The target was the SCP domain-containing protein from Halalkalibacillus sediminis.

Target sequence: MSKDFSDYVVNENYTHVGVGYEEGGEYGHYWTVYFIEHQPEENIQSFEKEVFHLVNERREEHGLEPLKYDFELANVAREKSRDMRDSEYFAHESPNYGPPHEMINQFDIPNSGSAENIAAGQRTPEEVMEGWMNSDGHRANILHEDLTHIGVGYTQGGPYRTYWTQMFVRR

Starting nanobody (VHH), numbered sequentially: EVQLVESGGGLVQAGGSLRLSCAASGSFSSDATMGWYRQAPGKQRVVVASITSGGTTNYSNSVKGRFTISRDNAKNTVYLQMNSLKPEDTAVYYCWLLAGPTIFYWGQGTQVTVSS

Predicted complex (target, then binder):
């Protein structure tokens, strides 16, 4: 098993979005996140993880505590990206789930506050983070001192070819 | 940092009235929208009412005509006057604040119980 999955074993929040690969001492790798993961799914989770890493780099540069990753919130963020792709809209308010705070609550994510950033069309985590950090409103969410957890959702397809969602909560 | 503190809940007989208050503190935009949600036992949180900084109000159909939302911008306080209360109004009432395009806060809630 690759070292990329050690975070999942340590964090109980990983149980539902986890990968189907068990640890072994052997090699030959793989890249891999299995059970039903395919290389496109591995790329999706890799991009989501890199966005999370980049967020915490920017927070550290600004003297802020790192956000904790919440995999259930990431499932909601991924659903938002898929919703925008599949229902062909680009807006915080979903025709299926309503505004971000209502969507987050519908999925029973504990919080006393929330925020959302979305993007479409960017090809890499670095491109999307640059875009968000160059926007006052998006940057304010990333650097908000009241927020404690983040989940990231990325998907491919649809009119803009990529969709990205960051969801944040105060817990 | 942003804190919302609700008060005014309690037990009241059907047909009675209660006034809820919610004081907001901390750093947030003066044009924030404030409002109330409620959550009855075993149900999802639902909108009750909202009010913009300019005084524009919205109400759910279930409370329109019975509840009145108002705010004091100088005190960052929102009020909910609840008249003609019914047992189905029994819920935890949460104050909320929309501080930016997507930044949203909730209070801890105050219990309202309407006995028949």

Nothing was tested experimentally, and all structures and effects on binding are model predictions.

## Trial 1: I103K and Y105G

In the binder's CDR3 loop, I103 packed against target A115 and H144, while Y105 hydrogen-bonded to target H144 and D146 and lay against D146 and R170. The predicted effect of I103K with Y105G was strongly detrimental. The variant could not be placed reliably, perhaps because charging one packing residue and deleting the other's side chain removed too much support.

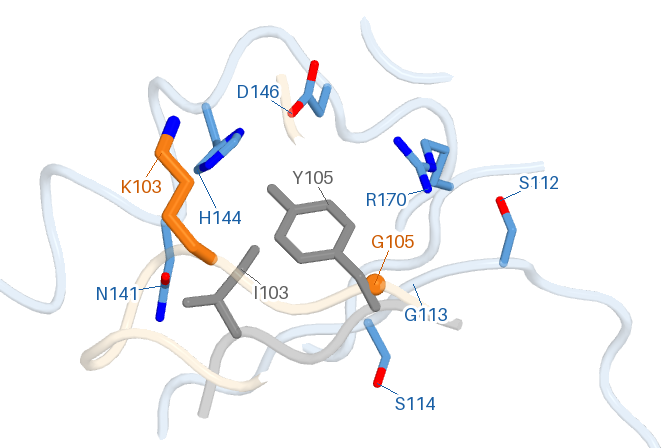
I103K and Y105G, overlaid on the baseline pose near target H144, D146 and R170, with old side chains gray, new ones orange and target residues blue. Here and below, any dashes link polar atoms that lie close in one sampled model; the description keeps to bonds found in a majority of the models.

## Trial 2: T102A and I103T

Besides I103, this trial changed its CDR3 neighbor T102, which contacted target H92, A115 and E116 and hydrogen-bonded to N141 and the E116 backbone. The variant was predicted to bind more weakly than the baseline. Its pose was uncertain, but losing a hydroxyl at 102 and nonpolar surface at 103 could each have contributed.

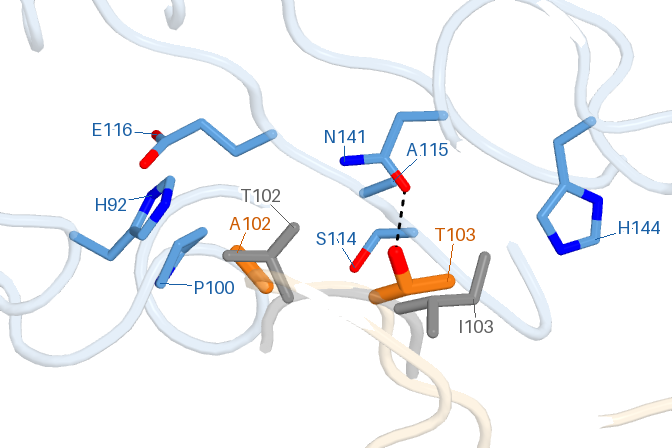
T102A and I103T beside target H92, A115, E116 and H144.

## Trial 3: F104A and Y105D

CDR3 residue F104 rested on target H101 and paired backbones with S114, while Y105 engaged target H144, D146 and R170. Together, F104A and Y105D left a much weaker binder in the model. No dependable pose emerged. Both rings were gone, and the aspartate may have been repelled by target D146.

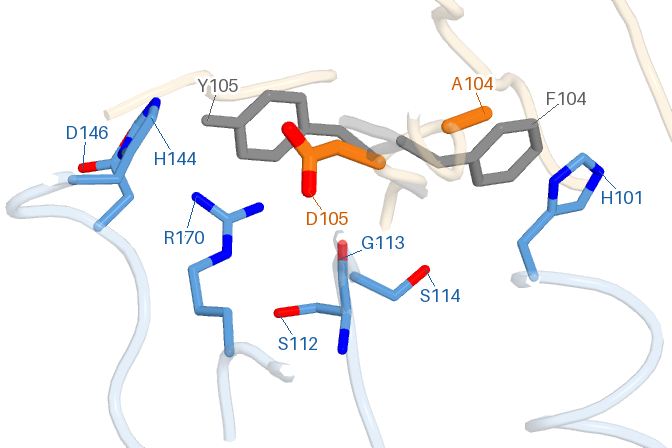
F104A and Y105D, overlaid on the baseline pose near target H101, D146 and R170.

## Trial 4: F104V and Y105K

The same rings, lying against target H101 and D146/R170, became valine and lysine. These substitutions were predicted to compromise affinity severely, and the pose was again unresolved. With both charges now tried at 105, loss of aromatic packing was a plausible common cause, although position 104 had also changed each time.

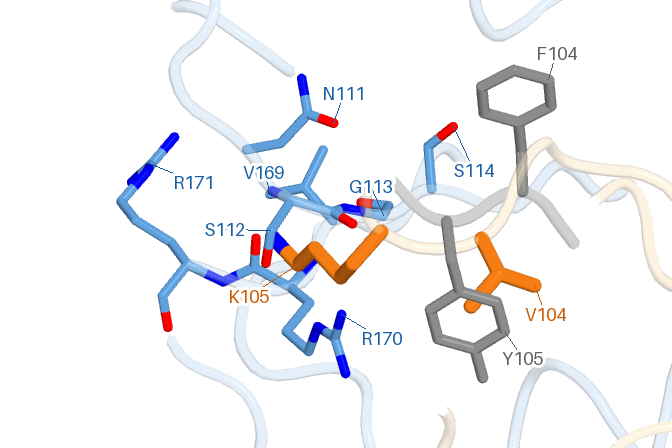
F104V and Y105K, overlaid on the baseline pose near target S112, S114 and R170.

## Trial 5: L98Q and I103F

In CDR3, L98 had no persistent target contact, and I103 sat against target A115 and H144. There was reason to expect much stronger binding from L98Q with I103F, and the variant became the baseline.

F103 retained those contacts and reached target L147, while Q98 stayed off the target. Binder Q44, T102 and W106 gained packing on target Q106, P100 and H101, respectively, though T102 lost A115 and its bond to N141. The ring may have filled its site better, but an indirect effect of Q98 was also possible.

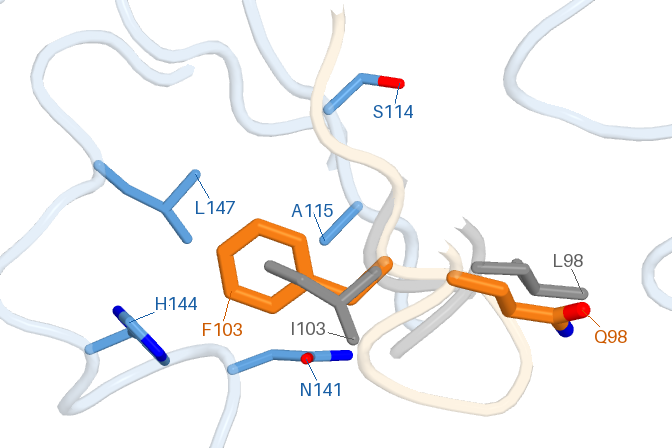
L98Q and I103F, with target A115, H144 and L147.

## Trial 6: F104N

F104, which lay on target H101 and paired with the S114 backbone, was replaced alone. In the model, F104N greatly favored complex formation, and it was carried forward.

Asparagine kept both interactions and added a hydrogen bond to target H101. Binder W96 also packed on H101 as Y37 ceased to, and T102 regained its bond to target N141. A compact amide probably suited this polar site better than a phenyl ring.

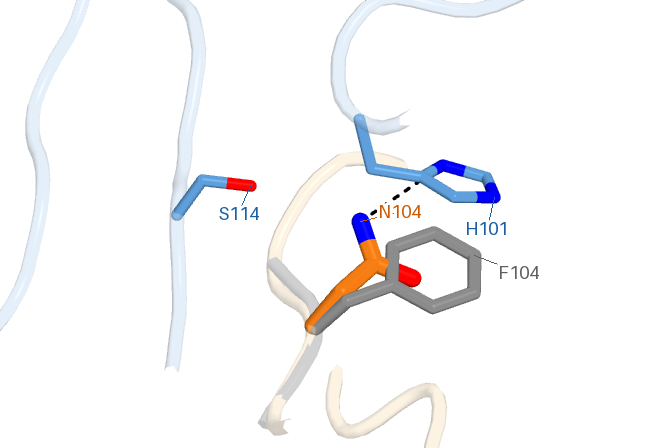
F104N beside target H101 and S114.

## Trial 7: W96H and Y105H

W96, at the base of CDR3, packed on target H101, and Y105 bonded to target D146 and lay against D146 and R170. The computed effect of these two histidine substitutions was highly detrimental.

H96 still met target H101, but H105 only grazed its surroundings, and binder N104 lost its H101 hydrogen bond. Histidine was probably too short to replace tyrosine, although the substitutions were not separated.

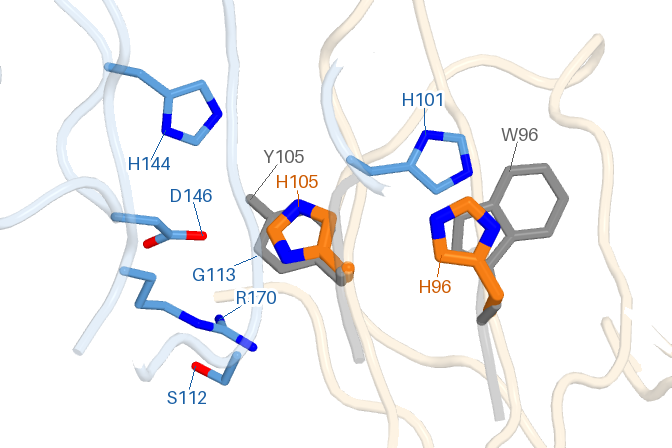
W96H and Y105H, with target H101, D146 and R170.

## Trial 8: T102L

T102 nestled against target H92, P100 and E116 and hydrogen-bonded to N141 and the E116 backbone. The T102L variant was predicted to be a far weaker binder than the baseline.

Leucine retained only the H92 contact. This single substitution suggested that the site needed threonine's small size, its hydroxyl, or both.

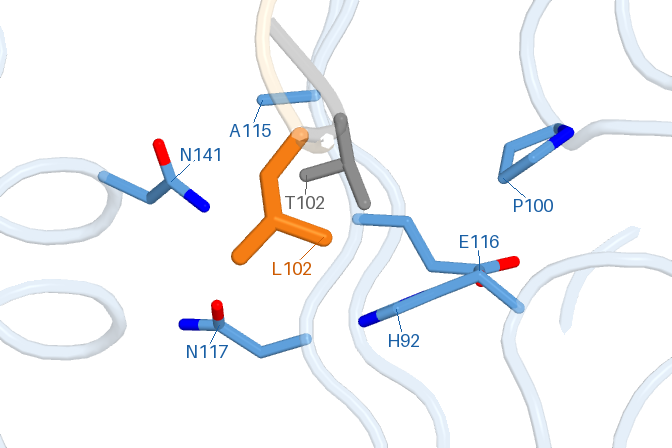
T102L among target H92, P100, E116 and N141.

## Trial 9: T102I and F103G

This trial replaced both T102, bonded to target E116 and N141, and F103, packed against target A115, H144 and L147. The pair left the binder with much lower predicted affinity.

I102 touched target H92, E116 and N141 without hydrogen bonding, and G103 merely brushed S114. Binder Y105 also lost target D146. A new salt bridge from binder E1 to target R170 apparently could not offset these losses.

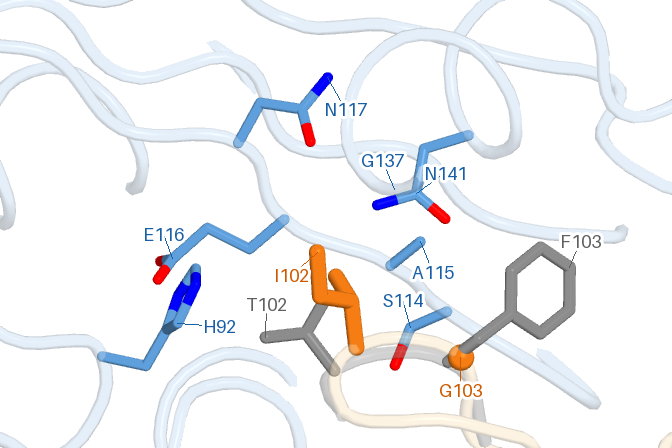
T102I and F103G near target H92, A115, E116 and N141.

## Trial 10: F103W and N104R

F103 contacted target A115, H144 and L147, and N104 bonded to target H101 and S114. F103W with N104R was predicted to compromise affinity heavily. The model found no reliable arrangement, possibly because two enlarged neighbors crowded the interface.

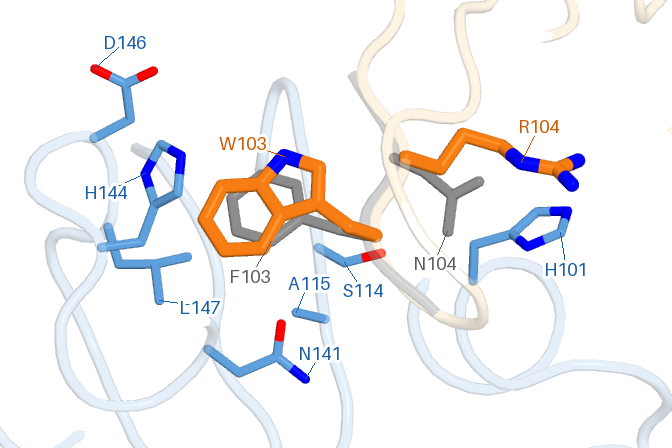
F103W and N104R near target H101, S114 and H144.

## Trial 11: F103S and N104I

The same pair, spanning target H144 to H101, became serine and isoleucine. Binding was expected to be far weaker. The pose was uncertain, but serine offered little packing surface and isoleucine lacked a hydrogen-bonding side chain, either of which could have mattered.

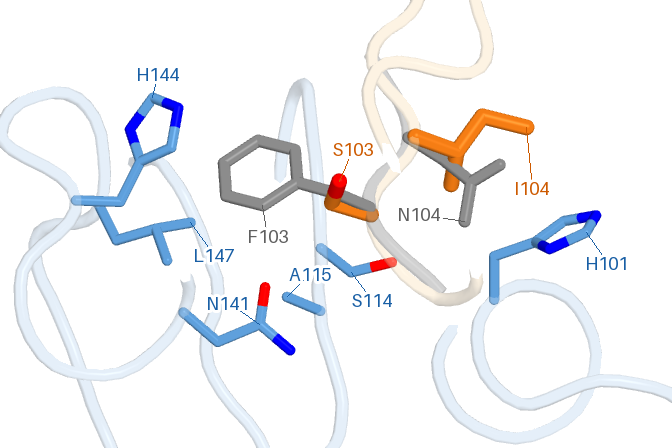
F103S and N104I near target H101, A115 and H144.

## Trial 12: F103W

Only F103, against target A115, H144 and L147, was changed here. F103W likely disfavored complex formation, according to the model.

Tryptophan exchanged target L147 for A140 and N141, forming a hydrogen bond to the latter. However, binder T102 lost its own N141 bond, and V2 and Y105 each lost an interaction with target D146. The larger ring probably gained contacts at its neighbors' expense.

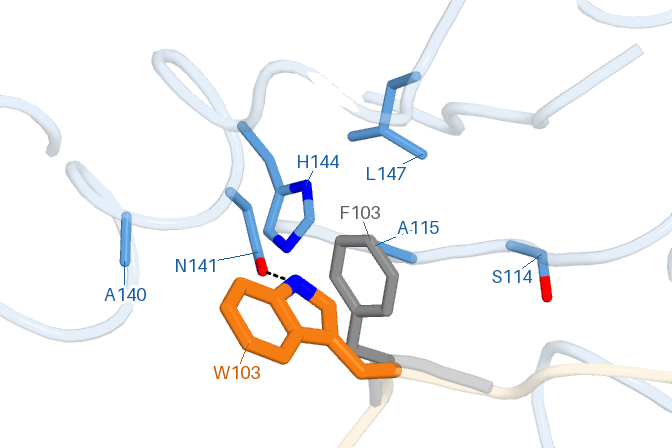
F103W beside target A115, A140, N141 and H144.

## Trial 13: F103L and N104F

Leucine replaced F103, which touched target A115, H144 and L147, and phenylalanine returned in place of N104, which bonded to target H101 and S114. No appreciable effect on affinity was predicted, and the baseline was kept.

L103 packed only on target H144, while F104 kept the H101 packing and S114 backbone pairing without bonding to H101. Since asparagine had been much preferred in trial 6, leucine may have compensated for its removal.

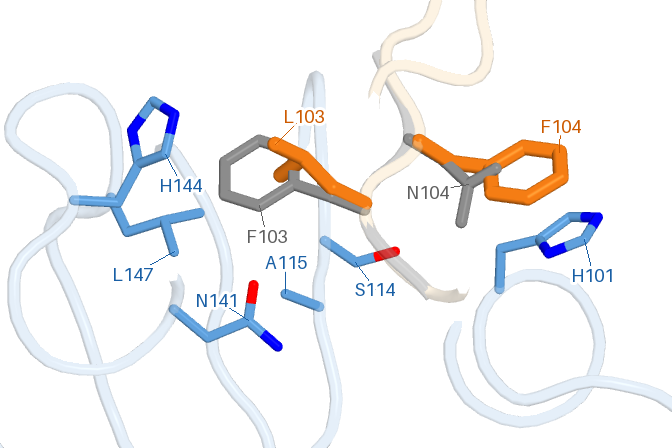
F103L and N104F near target H101, S114 and H144.

## Trial 14: A99S and F103L

CDR3 residue A99 made no lasting target contact, whereas F103 packed on target A115, H144 and L147. The A99S/F103L variant was predicted to bind more strongly and became the baseline.

S99 remained off the target, and L103 touched only H144. Binder N104 traded its H101 hydrogen bond for bonds to the side chain and backbone of target S114, and T102 regained A115 packing while losing its N141 bond. The smaller leucine may have let the loop settle against the target strand, though S99 could also have helped.

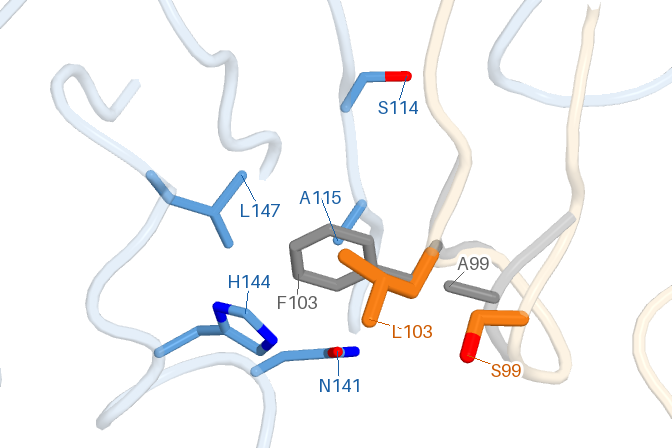
A99S and F103L, with target S114, A115 and H144.

## Trial 15: L103Q

L103 packed against target H144. Substituting glutamine left a weaker binder in the prediction.

Q103 hydrogen-bonded to target N141 but gave up H144. Binder N104 switched its side-chain bonding from target S114 back to H101, and Y105 lost its D146 bond. Nonpolar packing therefore seemed more useful here than polar bonding.

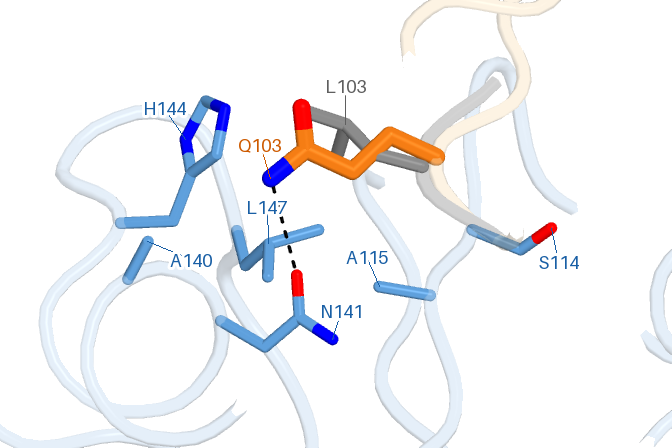
L103Q beside target N141 and H144.

## Trial 16: D31A and T102E

D31, in CDR1, had no stable target contact. T102 touched target H92, P100, A115 and E116 and bonded to the E116 backbone. D31A with T102E was predicted to compromise affinity sharply.

A31 stayed off the target. E102 paired backbones with target E116 but lost P100 and A115, and binder N104 lost its side-chain bonds to target S114. A longer, acidic residue beside E116 was the likelier cause, although it was not tested alone.

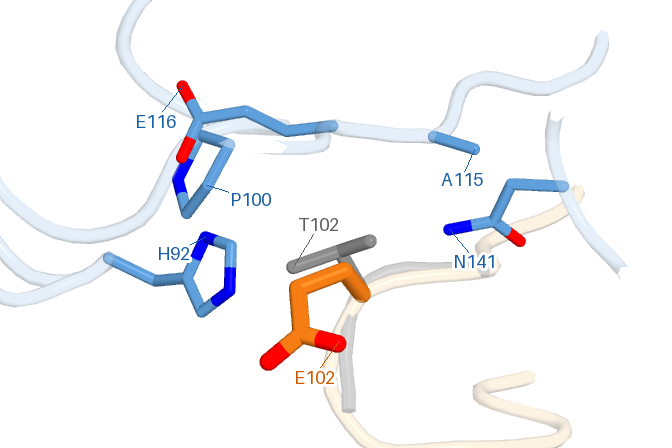
T102E among target H92, P100, A115 and E116.

## Final design

The best design, from trial 14, carried L98Q, A99S, I103L and F104N. It had a confidently modelled interface and was predicted to bind far better than the starting nanobody.

Final sequence: EVQLVESGGGLVQAGGSLRLSCAASGSFSSDATMGWYRQAPGKQRVVVASITSGGTTNYSNSVKGRFTISRDNAKNTVYLQMNSLKPEDTAVYYCWLQSGPTLNYWGQGTQVTVSS

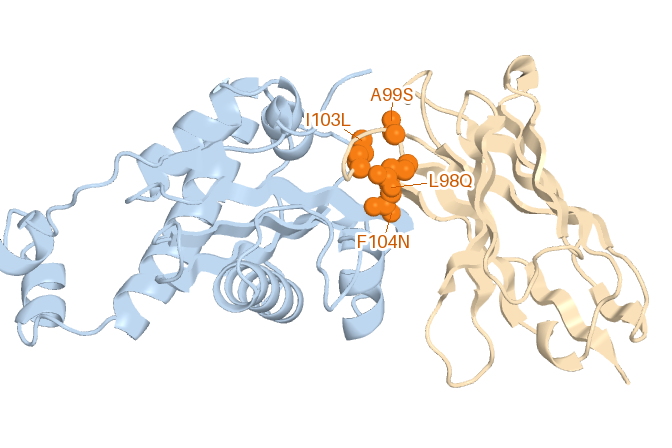
The final complex, with the target pale blue, the binder pale orange and side chains differing from the start as orange spheres.

The predictions favored an interface built on binder residues 102 to 106, running along target S112 to E116 with backbone pairing at 104 and 106. Binder Y37, W96 and W106 supported it around target H101.

Position 102 favored threonine, small and able to bond to the target E116 backbone. Position 103 favored a medium-sized hydrophobic residue, leucine or phenylalanine, against target H144. Position 104 favored asparagine, able to bond to target H101 or S114, and position 105 favored tyrosine against target D146 and R170. Q98 and S99 accompanied gains, but neither was tested alone.

The predictions argued against larger residues at 102 and against tryptophan or polar residues at 103. Every variant lacking T102 or Y105 also fared worse, though most carried a second substitution. Added hydrogen bonds were not favored when they came at the cost of neighboring interactions.